# Side-chain changes in a minibinder against a Methanobacteriales serine protease

The target was a serine protease from Methanobacteriales, possibly a single domain of the full protein. Its binding site spanned several strands, the surrounding loops and a few helical residues.

Target sequence: MCVGPGSRIRCNKKEAVVGAVIPADEHFKFITVQHLLKVGGCRLGDPVYIGKFKGIITRILYELDLAIADFRLPSSLVNVVEIGSPKLGPAYSLREGEKNYCTILSVGRTYHYLAFAHRRLPLPGDSGSPIIQDGKIVGILSSVFFNSATAIASSLERFL

Starting 64-residue minibinder: GKVNTFQLLRILKQVDAEYPNGIGLIENPDDAAKKLTTFMKRNGYSDEEIESGVKILLEDLKPI

Predicted starting complex, target first:
Amino acid sequence: MCVGPGSRIRCNKKEAVVGAVIPADEHFKFITVQHLLKVGGCRLGDPVYIGKFKGIITRILYELDLAIADFRLPSSLVNVVEIGSPKLGPAYSLREGEKNYCTILSVGRTYHYLAFAHRRLPLPGDSGSPIIQDGKIVGILSSVFFNSATAIASSLERFL
Amino acid sequence: GKVNTFQLLRILKQVDAEYPNGIGLIENPDDAAKKLTTFMKRNGYSDEEIESGVKILLEDLKPI
Repeated sequence: MCVGPGSRIRCNKKEAVVGAVIPADEHFKFITVQHLLKVGGCRLGDPVYIGKFKGIITRILYELDLAIADFRLPSSLVNVVEIGSPKLGPAYSLREGEKNYCTILSVGRTYHYLAFAHRRLPLPGDSGSPIIQDGKIVGILSSVFFNSATAIASSLERFL
Repeated sequence: GKVNTFQLLRILKQVDAEYPNGIGLIENPDDAAKKLTTFMKRNGYSDEEIESGVKILLEDLKPI
């Protein structure tokens, strides 16, 4: 079973989605949303889980609503998708292989603003989902404006 | 008048440009609302426009 962008990740009883994975020398850095940790009651040094696999929270980027956990896994179990630069226009979010089409309305250094079809608005637990354009991850889904079917994705510019 | 979410997003992009470390939109929405208010007052938005924009930011935006 492979894990990576789109996998469910758990802090205690709360779940979100893995948005991106960055390989390091002896481990993989899995990026998800910081607010998962807040609602689940996890802190730096605490475990998070993808299925049976355990990772340790090593970094929190509050300004971007991002958290990073280190997982020591064989590379054969880990799916890595390149991080890229966003542009205005069509994109999709991904959760467990399910695409949810959206449009990037605005690109920023900290946040990108997106529109979803009103009937396809992401739900609680969908945060962390990668925003994908042209086969690359360009953002991490964070929050929604539920009345307008628009959303905020955290920028991954610092990881380029 | 009032602002809608799309107008708010355009305003927020301008506010974001003034804060290189971000405005704390998710982590500290009350502080982000203060930054939004300051920007909108400086740029001649009415009290009604400011109130409606701040309301959308604080009441409509939800982490998921």

No assay was performed, so all structures and effects on binding were computed rather than measured.

Initially, the binder's first helix lay against target L105, Y113 and F145, and the following loop reached target Y62, E63, D65 and Y111. A short binder strand paired with target V144, leading to the binder's terminal I64 beside target H35 and S127.

## K62I

Engineered into the starting design, K62I roughly preserved predicted binding and was not kept. Both lysine and isoleucine at this strand position made a backbone hydrogen bond with target V144 and rested against target F146. Main-chain pairing probably mattered more than charge.

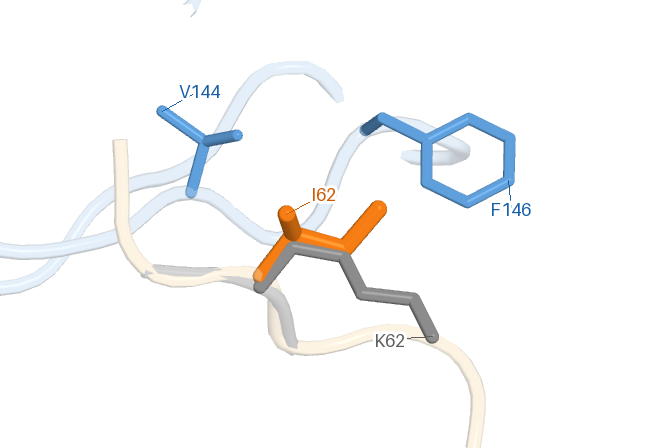
K62I with target V144 and F146, showing the old side chain in gray, the new in orange and target residues in blue. Here and below, any dashes link polar atoms that lie close in one sampled model; the description keeps to bonds found in a majority of the models.

## G22D

The G22D variant's predicted grip on the target was looser than before. The loop glycine had only grazed target T110, whereas aspartate pressed against target E63, bringing two negative charges together. Repulsion, or the loss of glycine's backbone freedom, may have been responsible.

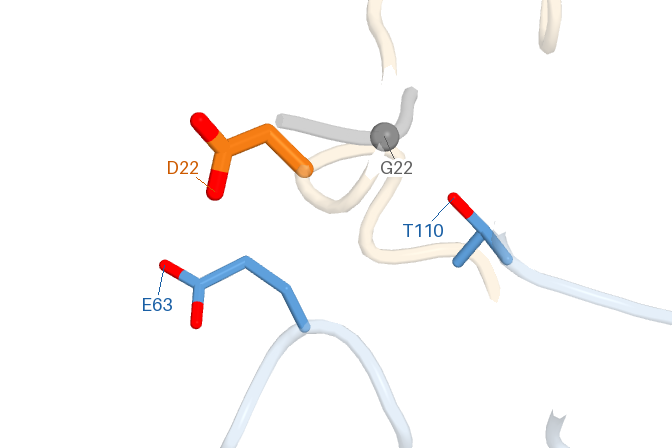
G22D with target E63 and T110.

## G22L

Modelled binding after G22L was weaker. Leucine found no consistent partner, and binder L9 lost contact with target T150, although binder E27 gained a hydrogen bond to target Q34. Because charged and nonpolar replacements both fared worse, the loop probably favored glycine's flexibility or small size.

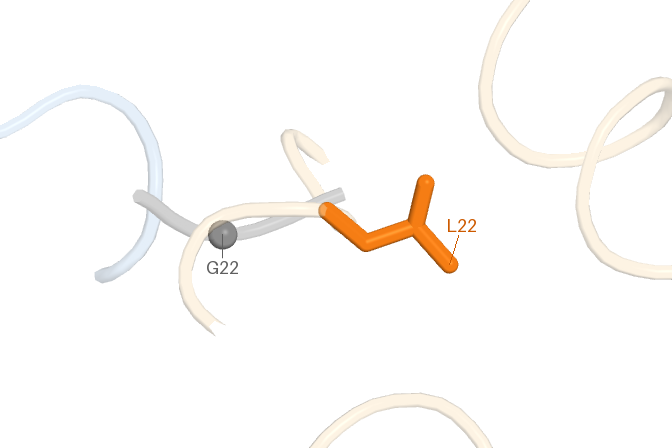
G22L, with the two binders superimposed.

## L61F and P63I

Relative to the starting design, L61F with P63I made the predicted interaction much weaker. In the binder's strand, L61 had nestled against target S143, V144, F145 and I152, and P63 against target H35. The binder shifted, placing F61 by target S106, Y111 and I152, and I63 by target G108. The larger side chains may not have fitted the original arrangement.

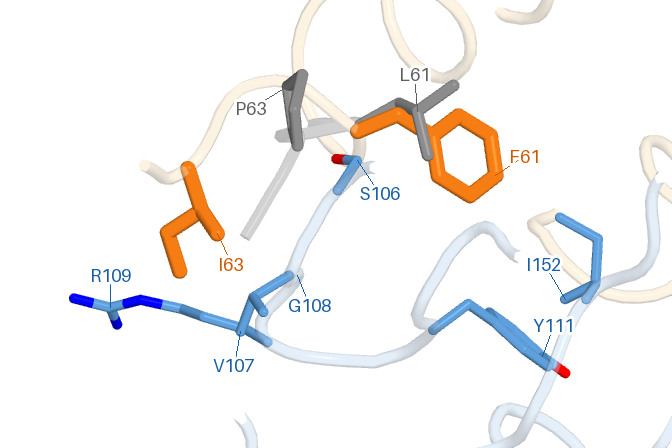
L61F and P63I in superimposed binders, with target S106, G108, Y111 and I152.

## G24S

Introduced into the starting design, G24S tightened predicted binding. The loop glycine had merely brushed target Y111, while serine settled against target E63. Nearby, binder D16 gained a salt bridge with target R109, and binder D16 and Y19 both formed backbone hydrogen bonds with it. Serine may therefore have helped position its neighbors. This variant became the best design so far.

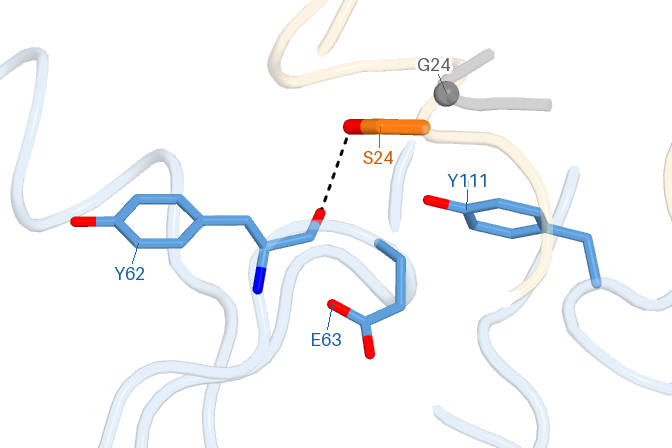
G24S with target Y62, E63 and Y111.

## P20Q and P63G

With P20Q and P63G, the computed grip was far looser. Binder loop residue 20 went from slight contact with target R109 to a backbone hydrogen bond, but G63 kept little of proline's packing against target H35. Removing the ring may also have slackened the strand, although neither change was tested alone.

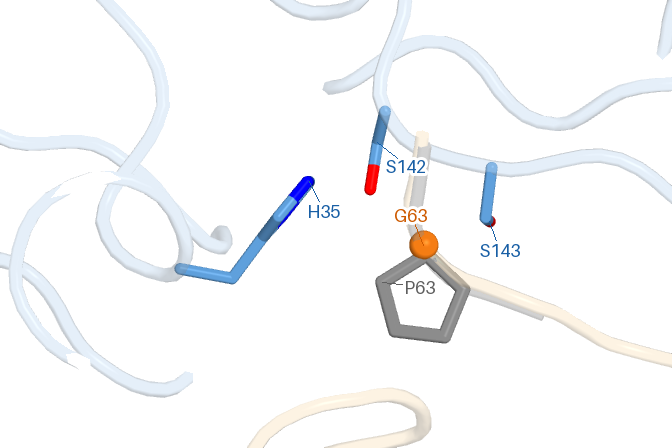
P63G with target H35, S142 and S143.

## P63H and I64S

Predicted binding after P63H and I64S was much weaker. Binder I64 had filled a pocket lined by target P122, L123, P124, L141 and V144, its backbone hydrogen bonding to target H35, G125, S127 and S142. In the variant's altered pose, S64 lay by target V107 and H63 had no stable partner. Serine was plausibly too small and polar for that pocket, though proline's contact with target H35 also disappeared.

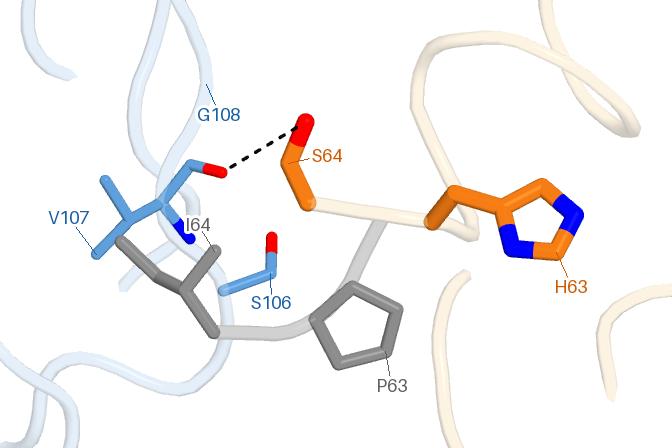
P63H and I64S in superimposed binders, with target S106, V107 and G108.

## I26D and P63L

Compared with the best design so far, I26D with P63L greatly weakened the modelled interaction. Binder loop residue 26 left target D65, strand residue 63 left target H35, and both met target Y113 in a different pose. An aspartate beside the acidic D65 would probably have been repelled, but losing proline could also have contributed.

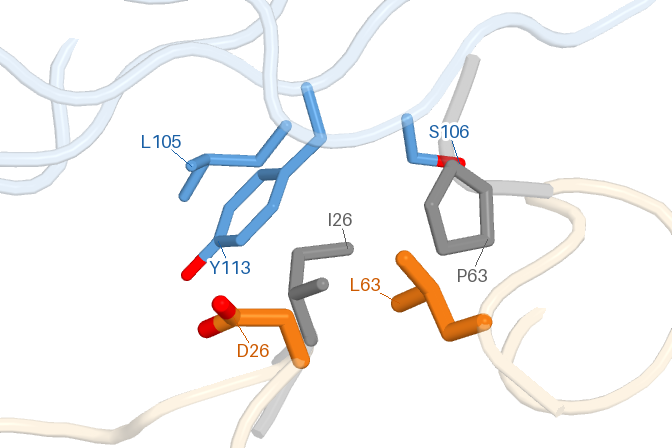
I26D and P63L in superimposed binders, with target L105, S106 and Y113.

## I26T

Built into the best design so far, I26T loosened predicted binding. Isoleucine had leaned on target D65, whereas threonine only skimmed it and target Y111, S142, S143 and I152. This single change suggested that the loop needed nonpolar bulk here.

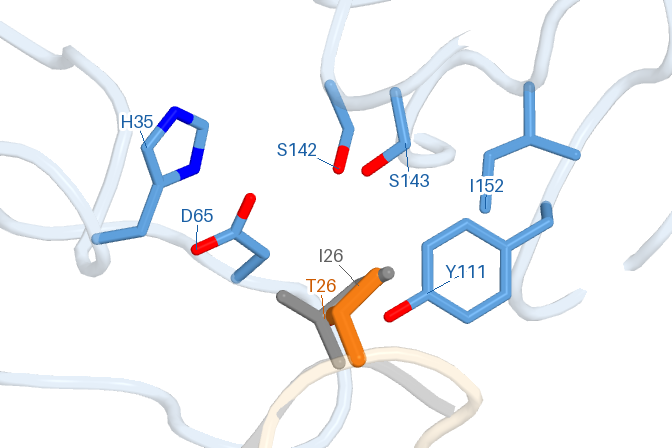
I26T with target D65, Y111, S142, S143 and I152.

## L25M and I64N

The variant carrying L25M and I64N had a far looser predicted hold. The binder repositioned, moving loop residue 25 from target Y111 to Y113 and leaving N64 outside the pocket, faintly touching target L105, S106 and V107. A polar terminal side chain again accompanied loss of the pose, though its effect was not isolated.

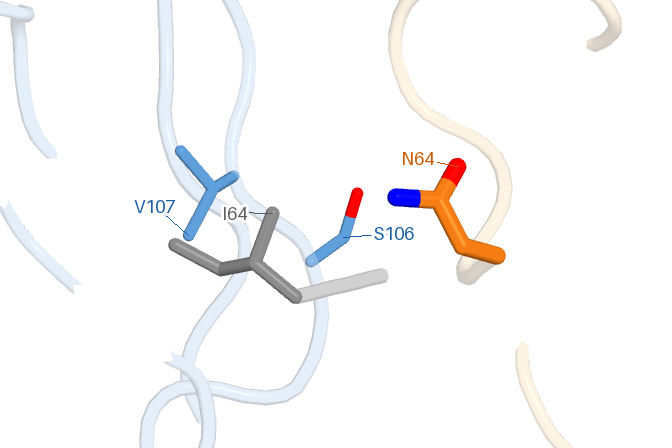
I64N in superimposed binders, with target S106 and V107.

## L61I and I64W

Computed binding after L61I and I64W was much weaker. Binder L61 had contacted target S143, F145 and I152 while I64 occupied the pocket, but the variant could not be placed reliably, leaving its contacts unknown. Tryptophan may have been too large, or isoleucine's branching unsuitable at position 61.

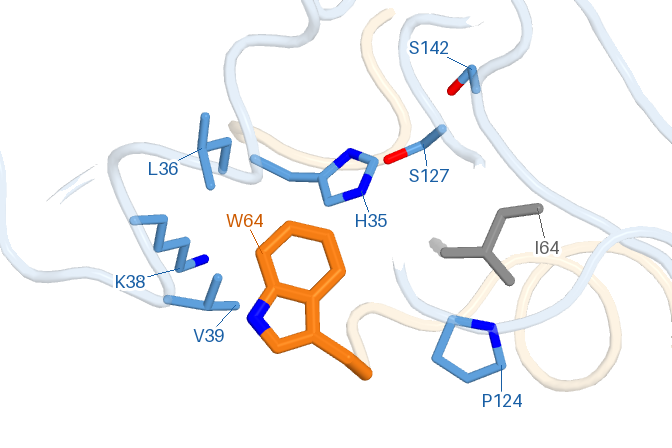
I64W overlaid on the earlier pose, with target H35, P124, S127 and S142.

## L9Q and E27D

Relative to the best design so far, L9Q with E27D made the predicted interaction stronger. In the first helix, Q9 retained leucine's contacts with target Y113 and F145 and added a hydrogen bond to target T150. In the loop, D27 kept glutamate's links to target Q34 and Y62 and gained a salt bridge and backbone hydrogen bond with target K38. The shorter acid may have met that lysine more readily. Either change could have supplied the benefit, and both were carried forward.

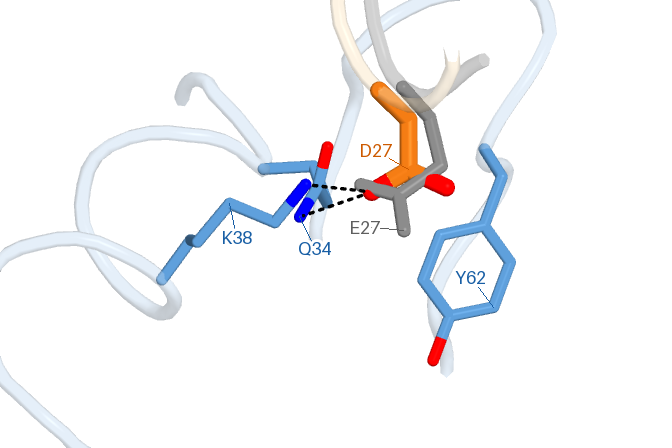
E27D with target Q34, K38 and Y62.

## T5M and I23E

Added to the best design so far, T5M and I23E sharply loosened predicted binding. Helix residue 5 extended its contacts from target F145 and S148 to Y113 and T150, but binder F6 lost target L105 and T150. Loop residue 23 gave up its light contact with target E63 and Y111. Methionine may have crowded its neighbor, or glutamate may have disturbed the loop near the acidic E63.

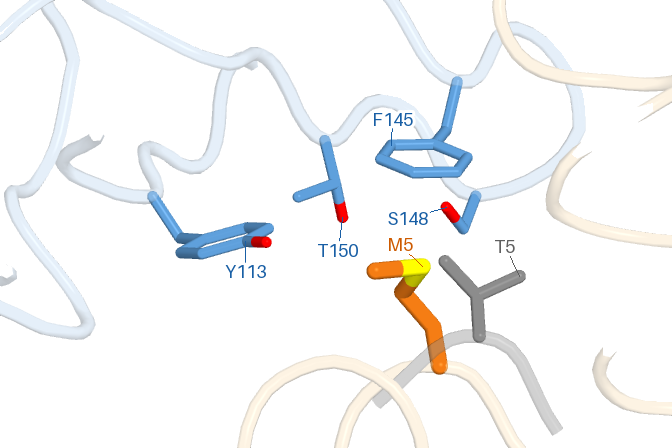
T5M with target Y113, F145, S148 and T150.

## I26M and L61Q

The modelled grip with I26M and L61Q was looser than before. Binder residue 26 kept target D65 and S143 but lost H35 and I152. Binder Q61 gained a hydrogen bond to target S143 but lost V144, and binder D27 lost its salt bridge with target K38. The new polar contact apparently did not offset these losses.

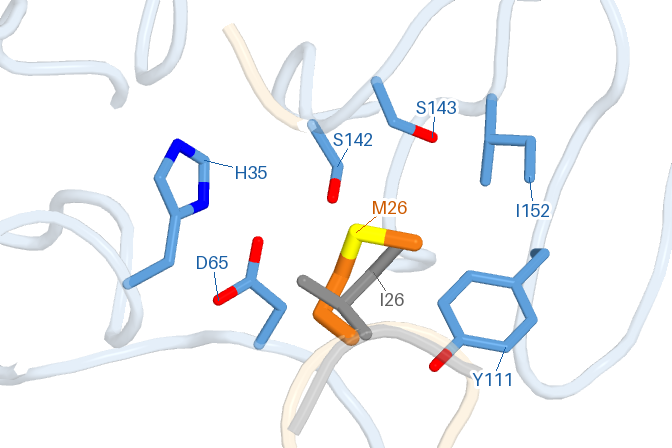
I26M with target H35, D65, S143 and I152.

## F6Y and N21D

Expected binding after F6Y and N21D was about the same, and the pair was not adopted. In the first helix, tyrosine lay against target L105 and T150 as phenylalanine had, suggesting room for its hydroxyl. Loop residue 21 largely withdrew from target E63, as might be expected of like charges.

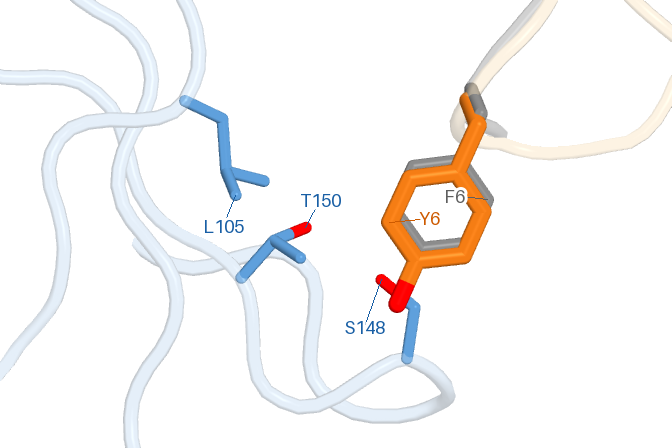
F6Y with target L105, S148 and T150.

## N28D

Against the best design so far, N28D made the predicted interaction neither clearly stronger nor weaker and was set aside. Neither side chain at this loop position consistently reached the target. Binder I26 lost contact with target H35, and binder D27 its hydrogen bond to target Q34, without evident cost.

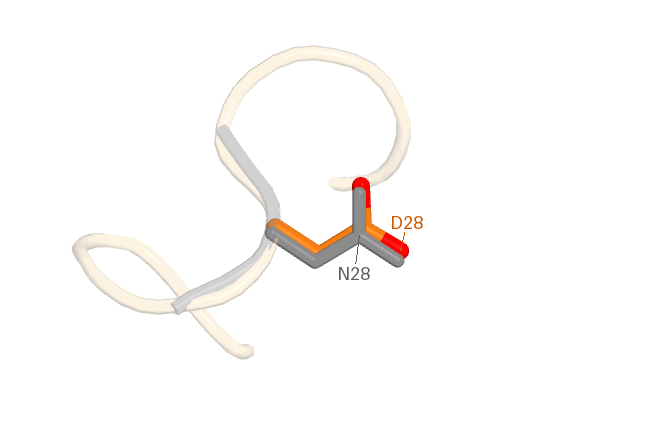
N28D in close-up.

## D16F and S24T

Engineered into the best design so far, D16F and S24T greatly loosened computed binding. Binder D16, in the first helix, had formed a salt bridge with target R109 and a hydrogen bond to target T110, while binder S24 touched target E63. No dependable pose emerged for comparison. Phenylalanine could not have reproduced those polar side-chain interactions, and threonine may have strained the loop.

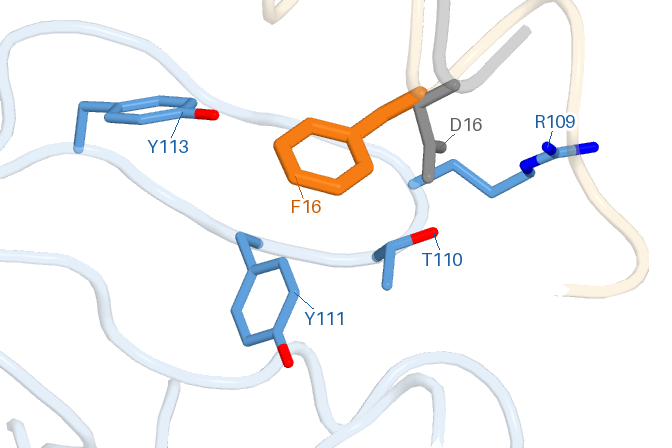
D16F overlaid on the earlier pose, with target R109, T110, Y111 and Y113.

## L12W and N21D

With L12W and N21D, the predicted grip was tighter, and both changes were kept. Helix residue 12 went from grazing target Y113 to no persistent contact, and loop residue 21 eased away from target E63. Binder T5 and F6 gained packing against target Y113, while binder Q9 lost its hydrogen bond to target T150. These contacts did not clearly explain the gain. N21D had been neutral alongside F6Y, but L12W was never tested alone.

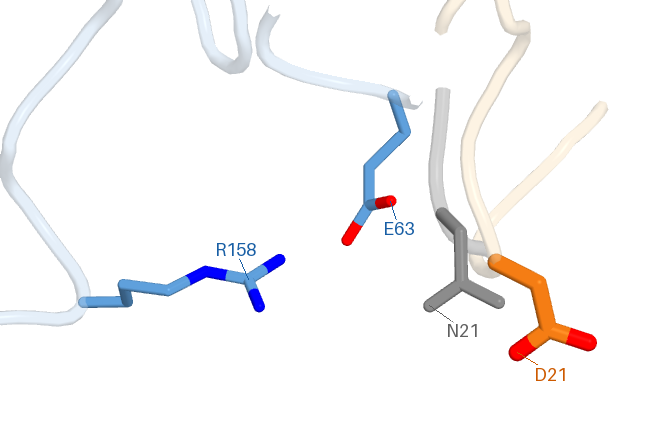
N21D with target E63 and R158.

## The final design and what the target favored

The best design overall combined L9Q, L12W, N21D, G24S and E27D. It was predicted to bind far better than the starting design, with a confidently modelled interface.

Final sequence: GKVNTFQLQRIWKQVDAEYPDGISLIDNPDDAAKKLTTFMKRNGYSDEEIESGVKILLEDLKPI

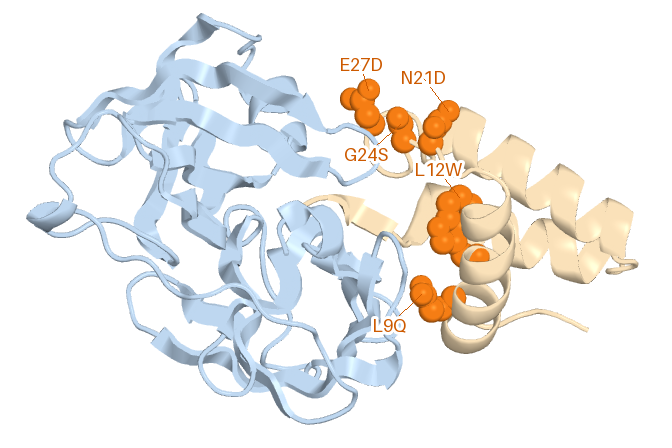
The final complex, with the target in pale blue, the binder in pale orange and side chains differing from the start as orange spheres.

The predictions favored a binder whose terminal segment placed a medium-sized aliphatic I64 in the pocket, P63 against target H35 and L61 against target F145 and I152. Position 62 paired through its backbone and accepted lysine or isoleucine. Binder I56 and D60, never varied, added contacts around target F145 and N147.

In the binder's loop, the predictions favored glycine at 22, serine at 24, nonpolar bulk at 25 and 26, and aspartate at 27 facing target K38. The first helix rested on target Y113 through positions 5, 6 and 9, with K13 hydrogen bonding to target S106 and V107 and an acidic D16 meeting target R109.

The predictions argued against replacing binder G22 or making I26 smaller and polar. On the less direct evidence of paired changes, they also disfavored replacing binder L61 or P63, removing the acid at 16, and putting a polar or very large side chain at 64.